Designing an antibody Fv against a pyruvate dehydrogenase acetyltransferase

The target is the dihydrolipoyllysine-residue acetyltransferase component of the pyruvate dehydrogenase complex from Betaproteobacteria.

Target sequence (residues cited without a prefix): MMSEIVEVKLPKTPPCWDTCGNCATDELTVAEVLVSPGQEVKHGDALMVLETNKVGLEIPSPESGTVLEVLVQDGDLLDPEQVIVRIEVQ

Starting heavy (H:) and light (L:) chains, each numbered sequentially: VH: EVQLQQSGAELVKPGASVKLSCTASGFIFIELHIHWVKQRPEKGLEWIGRIDIFYDQTKYDPKFQDKATITADTSSNTAYLQLSSLTSEDTAVYYCAGQKYANLGYWGQGTTLTVSS VL: DIQMTQSPASLSASVGETVTITCRASGNIDNELAWYQQKQGKSPQLLVYNADKLADGVPSRFSGSGSGTQYSLKINSLQPEDFGSYYCQHIDLDSWTFGGGTKLEIK

Here is the predicted structure of the unmutated complex.
């Protein structure tokens, strides 16, 4: 059995972050962290909500596994490619 | 209301390629993973693969690895399935399905592809 | 990877009867299983996730059960709108394998 640590990162370039195609490119902040270290998550589970232009964006988990670290907190301003969560994948 | 709207039916010749589309509305598109599913008459449902849109990462069933290419365009809220080197075995209905959490809870209406000489 | 064997391939039943459709995995899938209903000419719709959880809006006459390698979908008191095809699916990051399907027809 091998485990792997996966770093959950924000994208390098800002995609359109809302449903209408308008993109917030200046600031992206954490509205709410939804997970804690030690928590099990499945692929697609929401890890946190980010505040974009006019909407909250639920960030899906890229893996199923155990949350090892949450590297951000509510209110943090985020940068592209920033690591926000580490997940141990079995 | 949330919807996945698929492109219209296609009639193509063997050996060609085709690109099918799936446009999301009522979703925050990058929250979705978009899956593609093939259904031949009398063969049931076959998972082709998915794209995890936020991460721009794809995963394919090994049987489709050399047949299918899944992409997405976040500026148009559209995912695509490209099928290459078409044969009569590719004649099927193709569905896109949306995964917001751990489930395929949202389905497009299907696109019929007919490969005929 | 995991193979899903669904049975029966077809089933005839009358309105009001109770039917059970089964799905067997080639290895333990720890309740990572969904059930879908597909009516003729329509797209599939999620019925059950995590083996025994009903999706929103699904009538309580549907129930899922099972563990390990053996799973079942039970439909109590069949209604006319329940006819169509049913599929199980192993839901996993690396394996999204469907069962072969069960066609449920009115007797």
């Amino acid at each position: 059995m091998m485990s792997e640590i996966v770093e959950v990162k924000l994208p390098k370039t800002p995609p359109c972050w809302d449903t209408c195609g308008n993109c917030a490119t200046d600031e992206l902040t954490v509205a709410e962290v939804l997970v804690s270290p030690g928590q099990e998550v499945k692929h697609g589970d929401a890890l946190m909500v980010l505040e974009t232009n006019k909407v909250g964006l639920e960030i899906p988990s890229p893996e199923s596994g155990t949350v090892l670290e949450v590297l951000v907190q509510d209110g943090d301003l985020l940068d592209p490619e920033q690591v926000i969560v580490r997940i141990e994948v079995q | 209301e949330v919807q996945l709207q698929q492109s219209g039916a296609e009639l193509v010749k063997p050996g060609a390629s085709v690109k099918l589309s799936c446009t999301a509305s009522g979703f925050i598109f990058i929250e979705l993973h978009i899956h593609w599913v093939k259904q031949r008459p009398e063969k049931g449902l076959e998972w082709i693969g998915r794209i995890d849109i936020f991460y721009d990462q794809t995963k394919y069933d090994p049987k489709f690895q050399d047949k299918a290419t899944i992409t997405a365009d976040t500026s148009s809220n559209t995912a695509y399935l490209q099928l290459s080197s078409l044969t009569s075995e590719d004649t099927a209905v193709y569905y896109c399905a949306g995964q917001k959490y751990a489930n395929l809870g949202y389905w497009g209406q299907g696109t019929t592809l007919t490969v005929s000489s | 990877d995991i193979q899903m064997t669904q049975s029966p391939a077809s089933l005839s039943a009358s309105v009001g009867e109770t039917v059970t459709i089964t799905c067997r995995a080639s290895g333990n899938i720890d309740n990572e299983l969904a059930w879908y209903q597909q009516k003729q000419g329509k797209s599939p719709q999620l019925l059950v996730y995590n083996a025994d959880k009903l999706a929103d809006g699904v009538p309580s006459r549907f129930s899922g059960s099972g563990s390990g390698t053996q799973y079942s979908l039970k439909i109590n008191s069949l209604q006319p709108e329940d006819f169509g095809s049913y599929y199980c699916q192993h839901i996993d990051l690396d394996s999204w394998t469907f069962g072969g399907g069960t066609k449920l027809e009115i007797k």

All structures and binding effects here are computed predictions, not measurements.

Q: In the starting design, H:Gly26 has no steady target contact, H:Tyr101 hydrogen-bonds to Glu58, and L:Leu93 rests against His43 and Glu63. Would H:Gly26→Ala, H:Tyr101→Phe and L:Leu93→Met be an upgrade?

A: No, a predicted downgrade, with no reliable bound pose. Phenylalanine lacks the hydroxyl for bonding to Glu58, but any of the three substitutions could be responsible.

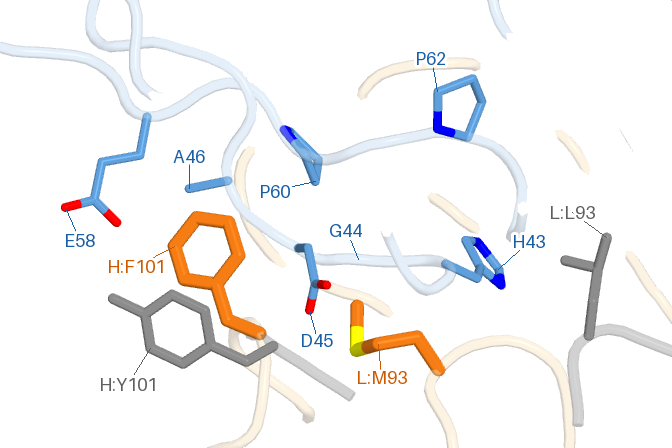
H:Tyr101→Phe and L:Leu93→Met (old side chains gray, new orange), with target residues including His43 and Glu58 in blue. These views use one predicted model apiece and draw its polar contacts as dashes; the text counts only contacts that most of the models share.

Q: H:His33 lies against His43 and Pro60. In what direction, if any, would H:His33→Asp move binding?

A: Upward, in the prediction, making this the current lead. The aspartate hydrogen-bonds to His43, while H:Tyr101 gains Asp45 and Ala46 and H:Tyr55 loses Val8. A carboxylate probably complements the target's imidazole better than another histidine does.

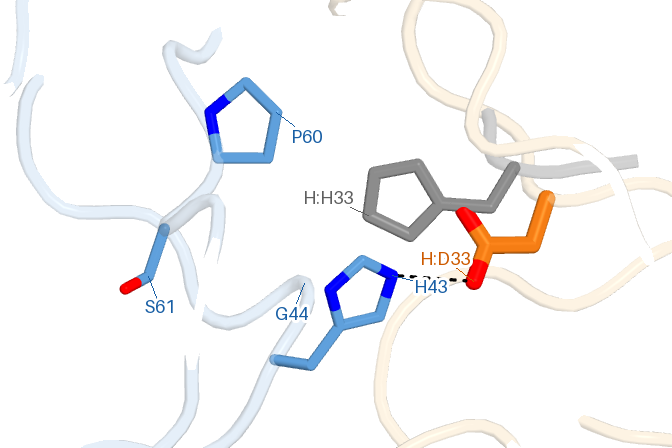
H:His33→Asp beside His43 and Pro60.

Q: H:Lys100 forms a salt bridge with Glu58. Any binding penalty from H:Lys100→Tyr?

A: Yes, a large predicted penalty, and the binder cannot be placed with confidence. This lone substitution suggests that positive charge near Glu58 matters.

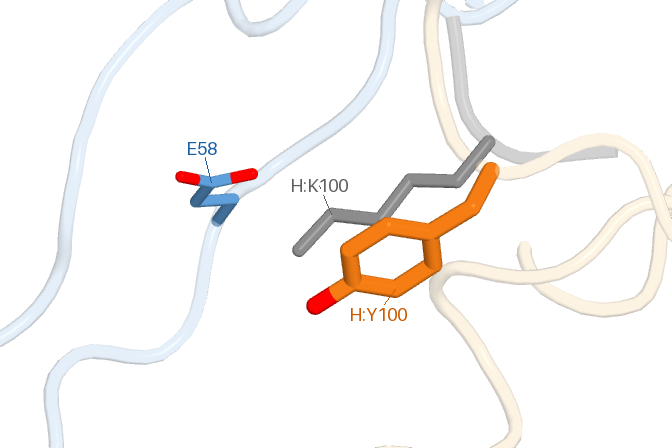
H:Lys100→Tyr near Glu58, overlaid on the earlier pose.

Q: H:Asp33 bonds to His43, which H:Arg50 grazes, and H:Tyr101 contacts Gly44, Asp45, Ala46 and Glu58. Plainly, do H:Asp33→Phe, H:Arg50→Tyr and H:Tyr101→Phe help or harm?

A: They greatly harm predicted binding, leaving no convincing pose. Aromatic rings may crowd His43 while depriving it of an acidic partner.

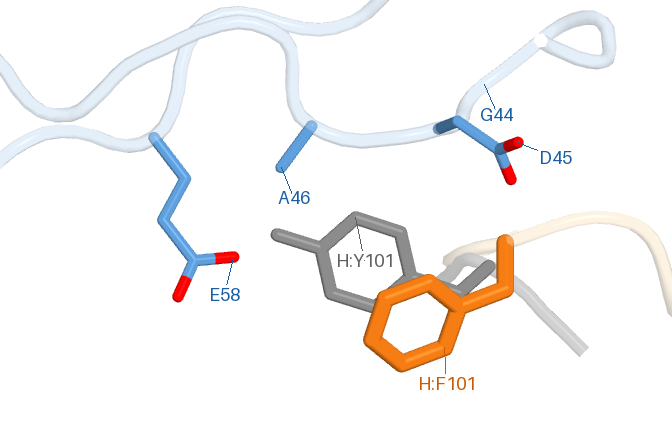
H:Tyr101→Phe with Gly44, Asp45, Ala46 and Glu58.

Q: H:Glu31 touches Leu57 and bonds to the Glu58 backbone, H:Asp33 bonds to His43, and H:Tyr55 touches Pro62 and bonds to the Pro60 backbone. What do H:Glu31→Gly, H:Asp33→Phe and H:Tyr55→Val do to affinity?

A: They lower predicted affinity sharply, and the pose becomes uncertain. Replacing these hydrogen-bonding residues together probably removes too much anchoring.

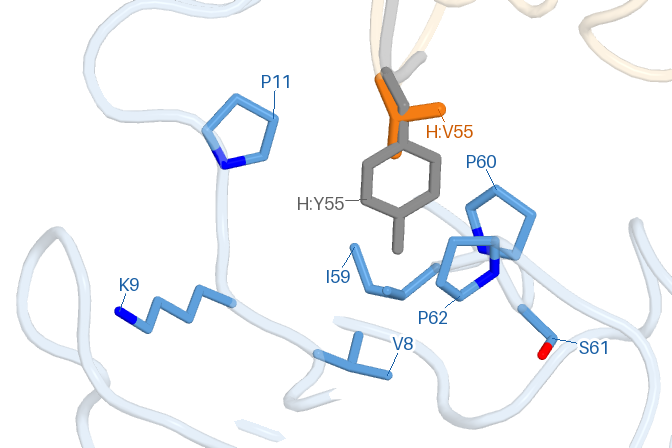
H:Tyr55→Val near Pro60 and Pro62, overlaid on the earlier pose.

Q: H:Tyr101 lies along Gly44 to Ala46 and bonds to Glu58, L:Glu32 salt-bridges Lys42, and L:Asp94 brushes His43. Do H:Tyr101→Ser, L:Glu32→Tyr and L:Asp94→Leu impair binding?

A: Yes, modelled binding is severely impaired, and no dependable complex emerges. Lost packing and the lost charge pair may both contribute.

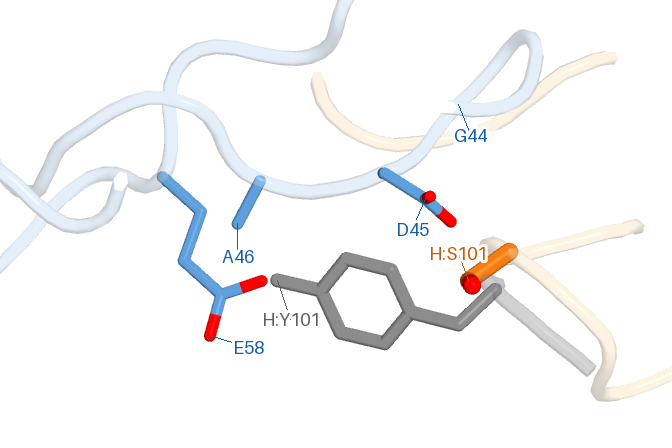
H:Tyr101→Ser with Gly44, Asp45, Ala46 and Glu58.

Q: H:Asp52 meets His43, H:Phe54 covers Pro11, Ile59 and Pro60, and L:Leu93 grazes Ser64. Suppose someone swaps in H:Asp52→Glu, H:Phe54→Ser and L:Leu93→Pro. Is that an upgrade?

A: No, a large predicted downgrade, without a trustworthy pose. Serine probably cannot cover that hydrophobic patch, and proline may distort the light-chain loop.

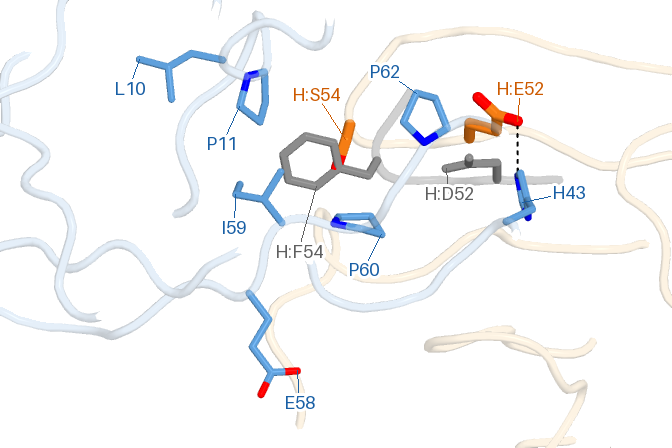
H:Phe54→Ser and H:Asp52→Glu with Pro11, His43, Ile59 and Pro60.

Q: H:Asp33 bonds to His43, L:Glu32 pairs with Lys42, and L:Asp94 skims His43. Which way, if any, would H:Asp33→Asn, L:Glu32→Asp and L:Asp94→Leu move binding?

A: Downward, as computed, and into a different pose. H:Asn33 just reaches Val55, L:Asp32 has no steady partner, and L:Leu94 lies against Val49, Gly56 and Glu58. The new packing apparently fails to repay the lost polar contacts.

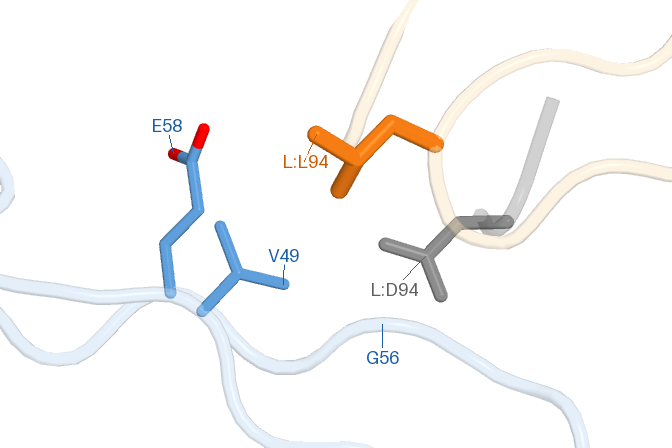
L:Asp94→Leu with Val49, Gly56 and Glu58, the old binder overlaid on the new pose.

Q: H:Asp33 and H:Asp52 both contact His43, while H:Ala102 has no steady partner. Any binding penalty from H:Asp33→Glu, H:Asp52→Phe and H:Ala102→Gln?

A: None; it's a predicted bonus, and all three enter the current lead. H:Glu33 bonds to and presses against His43, H:Phe52 spans His43, Pro60, Ser61 and Pro62, H:Gln102 grazes His43, and H:Tyr55 regains Val8. Keeping the acid while laying a ring over the prolines plausibly helps, though neither effect is isolated.

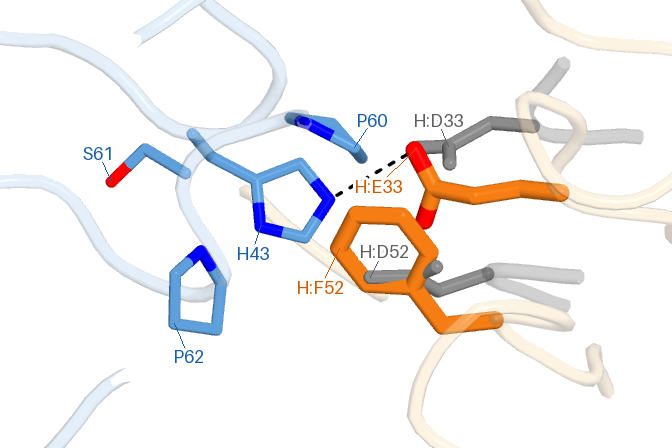
H:Asp52→Phe and H:Asp33→Glu with His43, Pro60, Ser61 and Pro62.

Q: H:Phe52 covers His43 and Pro60 to Pro62, H:Tyr55 contacts Val8, Pro60 and Pro62, and L:Leu93 brushes His43 and Ser64. Do H:Phe52→Trp, H:Tyr55→Arg and L:Leu93→Val help or harm?

A: They harm predicted binding badly, and no clear pose remains. Tryptophan may be too bulky, and arginine may suit the nonpolar surface poorly.

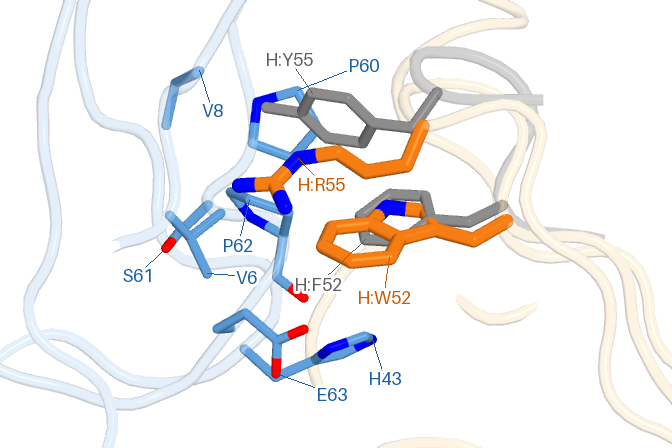
H:Tyr55→Arg and H:Phe52→Trp near Val8, His43 and Pro62, overlaid on the earlier pose.

Q: H:Leu104, in the third heavy-chain loop, makes no steady target contact. What does H:Leu104→Ile do to affinity?

A: It lowers predicted affinity. Isoleucine has no steady partner either, so the contacts do not explain this.

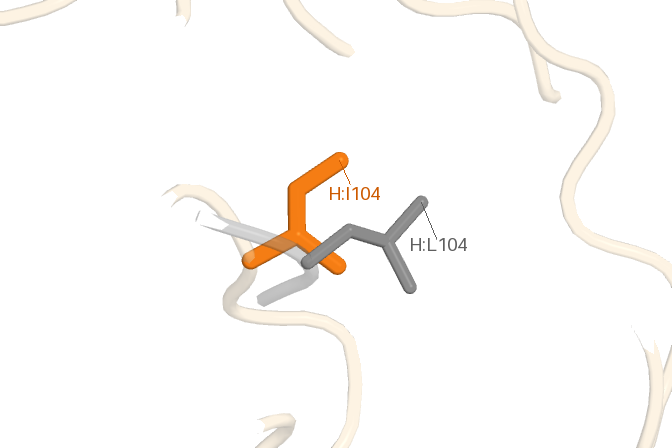
H:Leu104→Ile, with no target residue close enough to draw.

Q: H:Glu33 bonds to His43, H:Phe52 covers His43 and Pro60 to Pro62, and L:Glu32 now lacks a steady contact. Do H:Glu33→His, H:Phe52→Tyr and L:Glu32→Asp impair binding?

A: Yes, predicted binding suffers greatly, with no reliable placement. Restoring histidine undoes an earlier gain in acidity beside His43, a likely cost, though the other substitutions may share the blame.

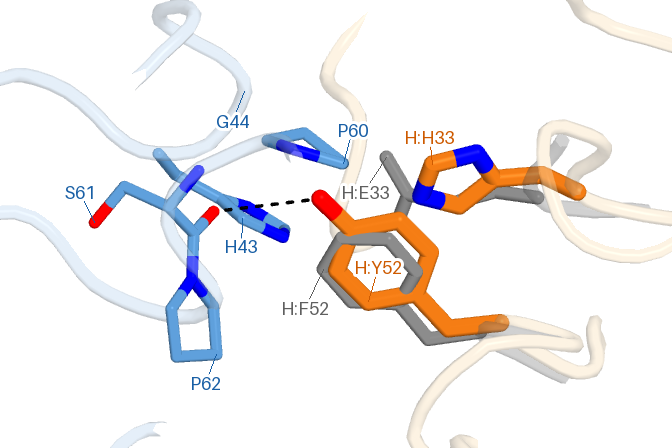
H:Phe52→Tyr and H:Glu33→His with His43, Pro60 and Pro62.

Q: H:Phe52 spans His43 and Pro60 to Pro62, H:Lys100 now only brushes Glu58, and H:Gln102 skims His43. Would H:Phe52→Asp, H:Lys100→Asp and H:Gln102→Ala be an upgrade?

A: No, a steep predicted downgrade, with the pose unresolved. The aromatic cover is gone, and H:Asp100 may repel Glu58.

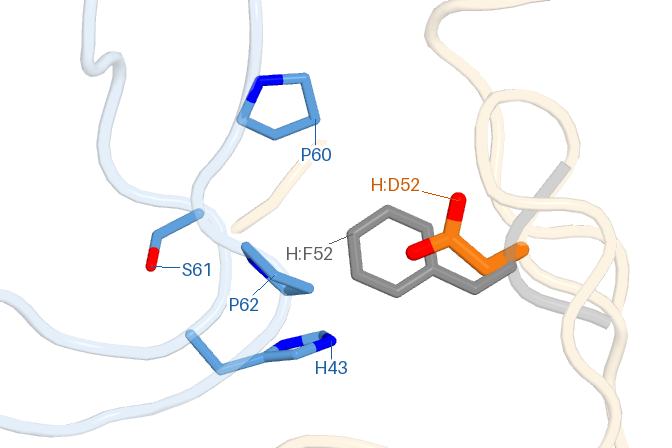
H:Phe52→Asp with His43, Pro60, Ser61 and Pro62.

Q: H:Glu31 contacts Leu57 and the like-charged Glu58, H:Phe54 covers Pro11, Ile59 and Pro60, and H:Tyr55 meets Val8, Pro60 and Pro62. In what direction, if any, would H:Glu31→Gln, H:Phe54→Leu and H:Tyr55→Phe move binding?

A: Far downward, in the prediction. H:Gln31 keeps the bond to the Glu58 backbone but loses its packing, H:Leu54 trades Pro60 for Trp17, and H:Phe55 retains only Val8 and Pro62. H:Ile28 loses Val55, and H:Tyr101 exchanges Asp45 and Ala46 for Pro60. Losing packing and the Pro60 backbone bond probably outweighs any relief of charge repulsion.

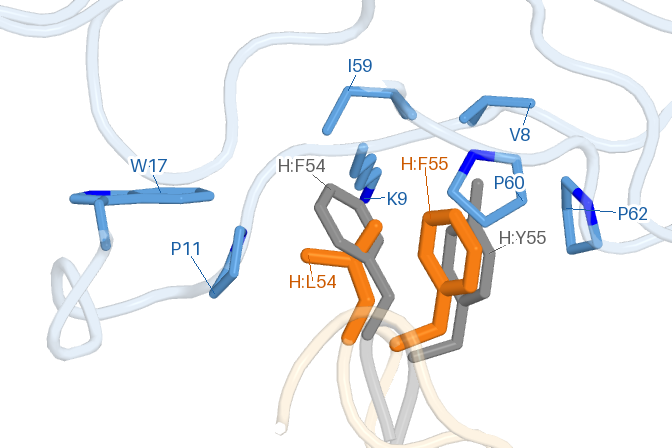
H:Phe54→Leu and H:Tyr55→Phe with Val8, Pro11, Trp17 and Pro60.

Q: H:Ile30 sits against Pro15, Trp17 and Leu57, while H:Glu31 and H:Tyr55 bond to the backbones of Glu58 and Pro60, respectively. Any binding penalty from H:Ile30→Lys, H:Glu31→Asn and H:Tyr55→Ser?

A: Yes, a heavy predicted penalty, with no credible pose. Lysine brings charge to a hydrophobic patch, and the shorter residues may not reach the target's backbone.

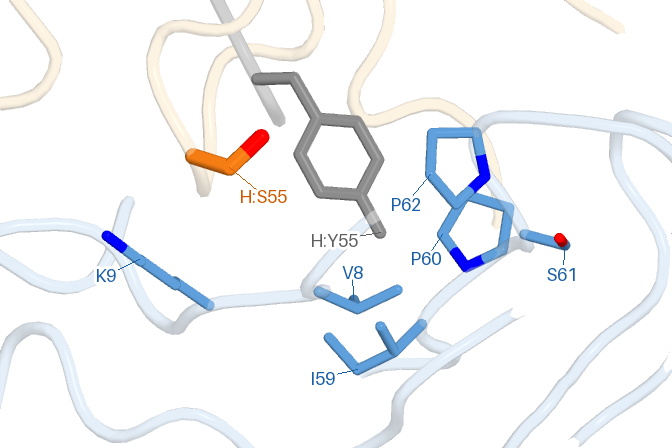
H:Tyr55→Ser with Val8, Pro60 and Pro62.

Q: H:Phe27 grazes Thr19, H:Ile30 meets Pro15, Trp17 and Leu57, and H:Tyr101 lies along Gly44 to Ala46 and bonds to Glu58. Plainly, do H:Phe27→Leu, H:Ile30→Ala and H:Tyr101→Lys help or harm?

A: They help predicted binding, and this becomes the current lead. H:Leu27 has no steady contact, H:Ala30 only brushes Trp17 and Leu57, and H:Lys101 rests on Gly44. Elsewhere, H:Phe54 gains Leu57 and framework H:Thr74 bonds to the Cys16 backbone. Smaller residues may let the binder settle closer, and lysine may suit this acidic target, but their effects cannot be separated.

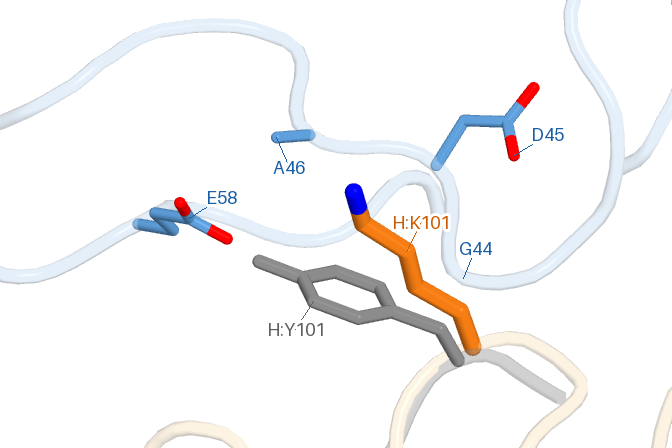
H:Tyr101→Lys with Gly44, Asp45, Ala46 and Glu58.

The best design overall carries H:Leu27, H:Ala30, H:Glu33, H:Phe52, H:Lys101 and H:Gln102. It has a confidently modelled interface and is predicted to bind far better than the start.

Final sequences: VH: EVQLQQSGAELVKPGASVKLSCTASGLIFAELEIHWVKQRPEKGLEWIGRIFIFYDQTKYDPKFQDKATITADTSSNTAYLQLSSLTSEDTAVYYCAGQKKQNLGYWGQGTTLTVSS VL: DIQMTQSPASLSASVGETVTITCRASGNIDNELAWYQQKQGKSPQLLVYNADKLADGVPSRFSGSGSGTQYSLKINSLQPEDFGSYYCQHIDLDSWTFGGGTKLEIK

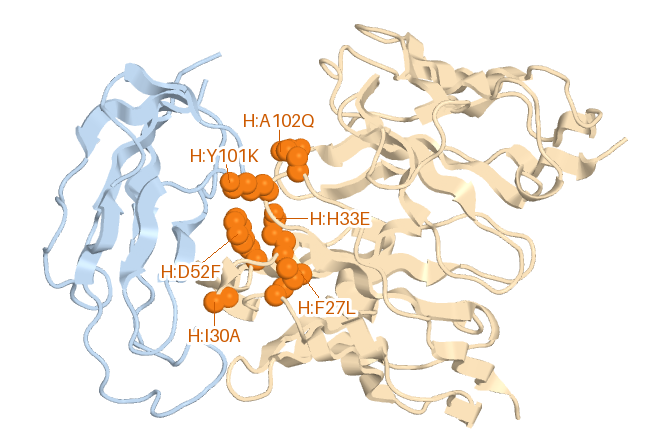
The whole final complex, target pale blue and binder pale orange, with side chains that differ from the start as orange spheres.

The predictions favor an acid at H:33 facing His43, and aromatic rings over the nonpolar surface around Pro60. H:Phe52 bridges His43 and Pro62, H:Phe54 fills the patch around Pro11, Trp17 and Ile59, and H:Tyr55 adds a bond to the Pro60 backbone. They also favor keeping H:Glu31 on the Glu58 backbone, lysine at H:100 and leucine at H:104, with H:Ile28, H:Thr74 and L:Leu93 as supporting contacts.

Large hydrophobic side chains appear dispensable at H:30 and H:101. The changes to avoid, judging mostly from combined substitutions, are removing the acid beside His43, replacing those aromatic residues even with close relatives, and giving up the positive charge near Glu58.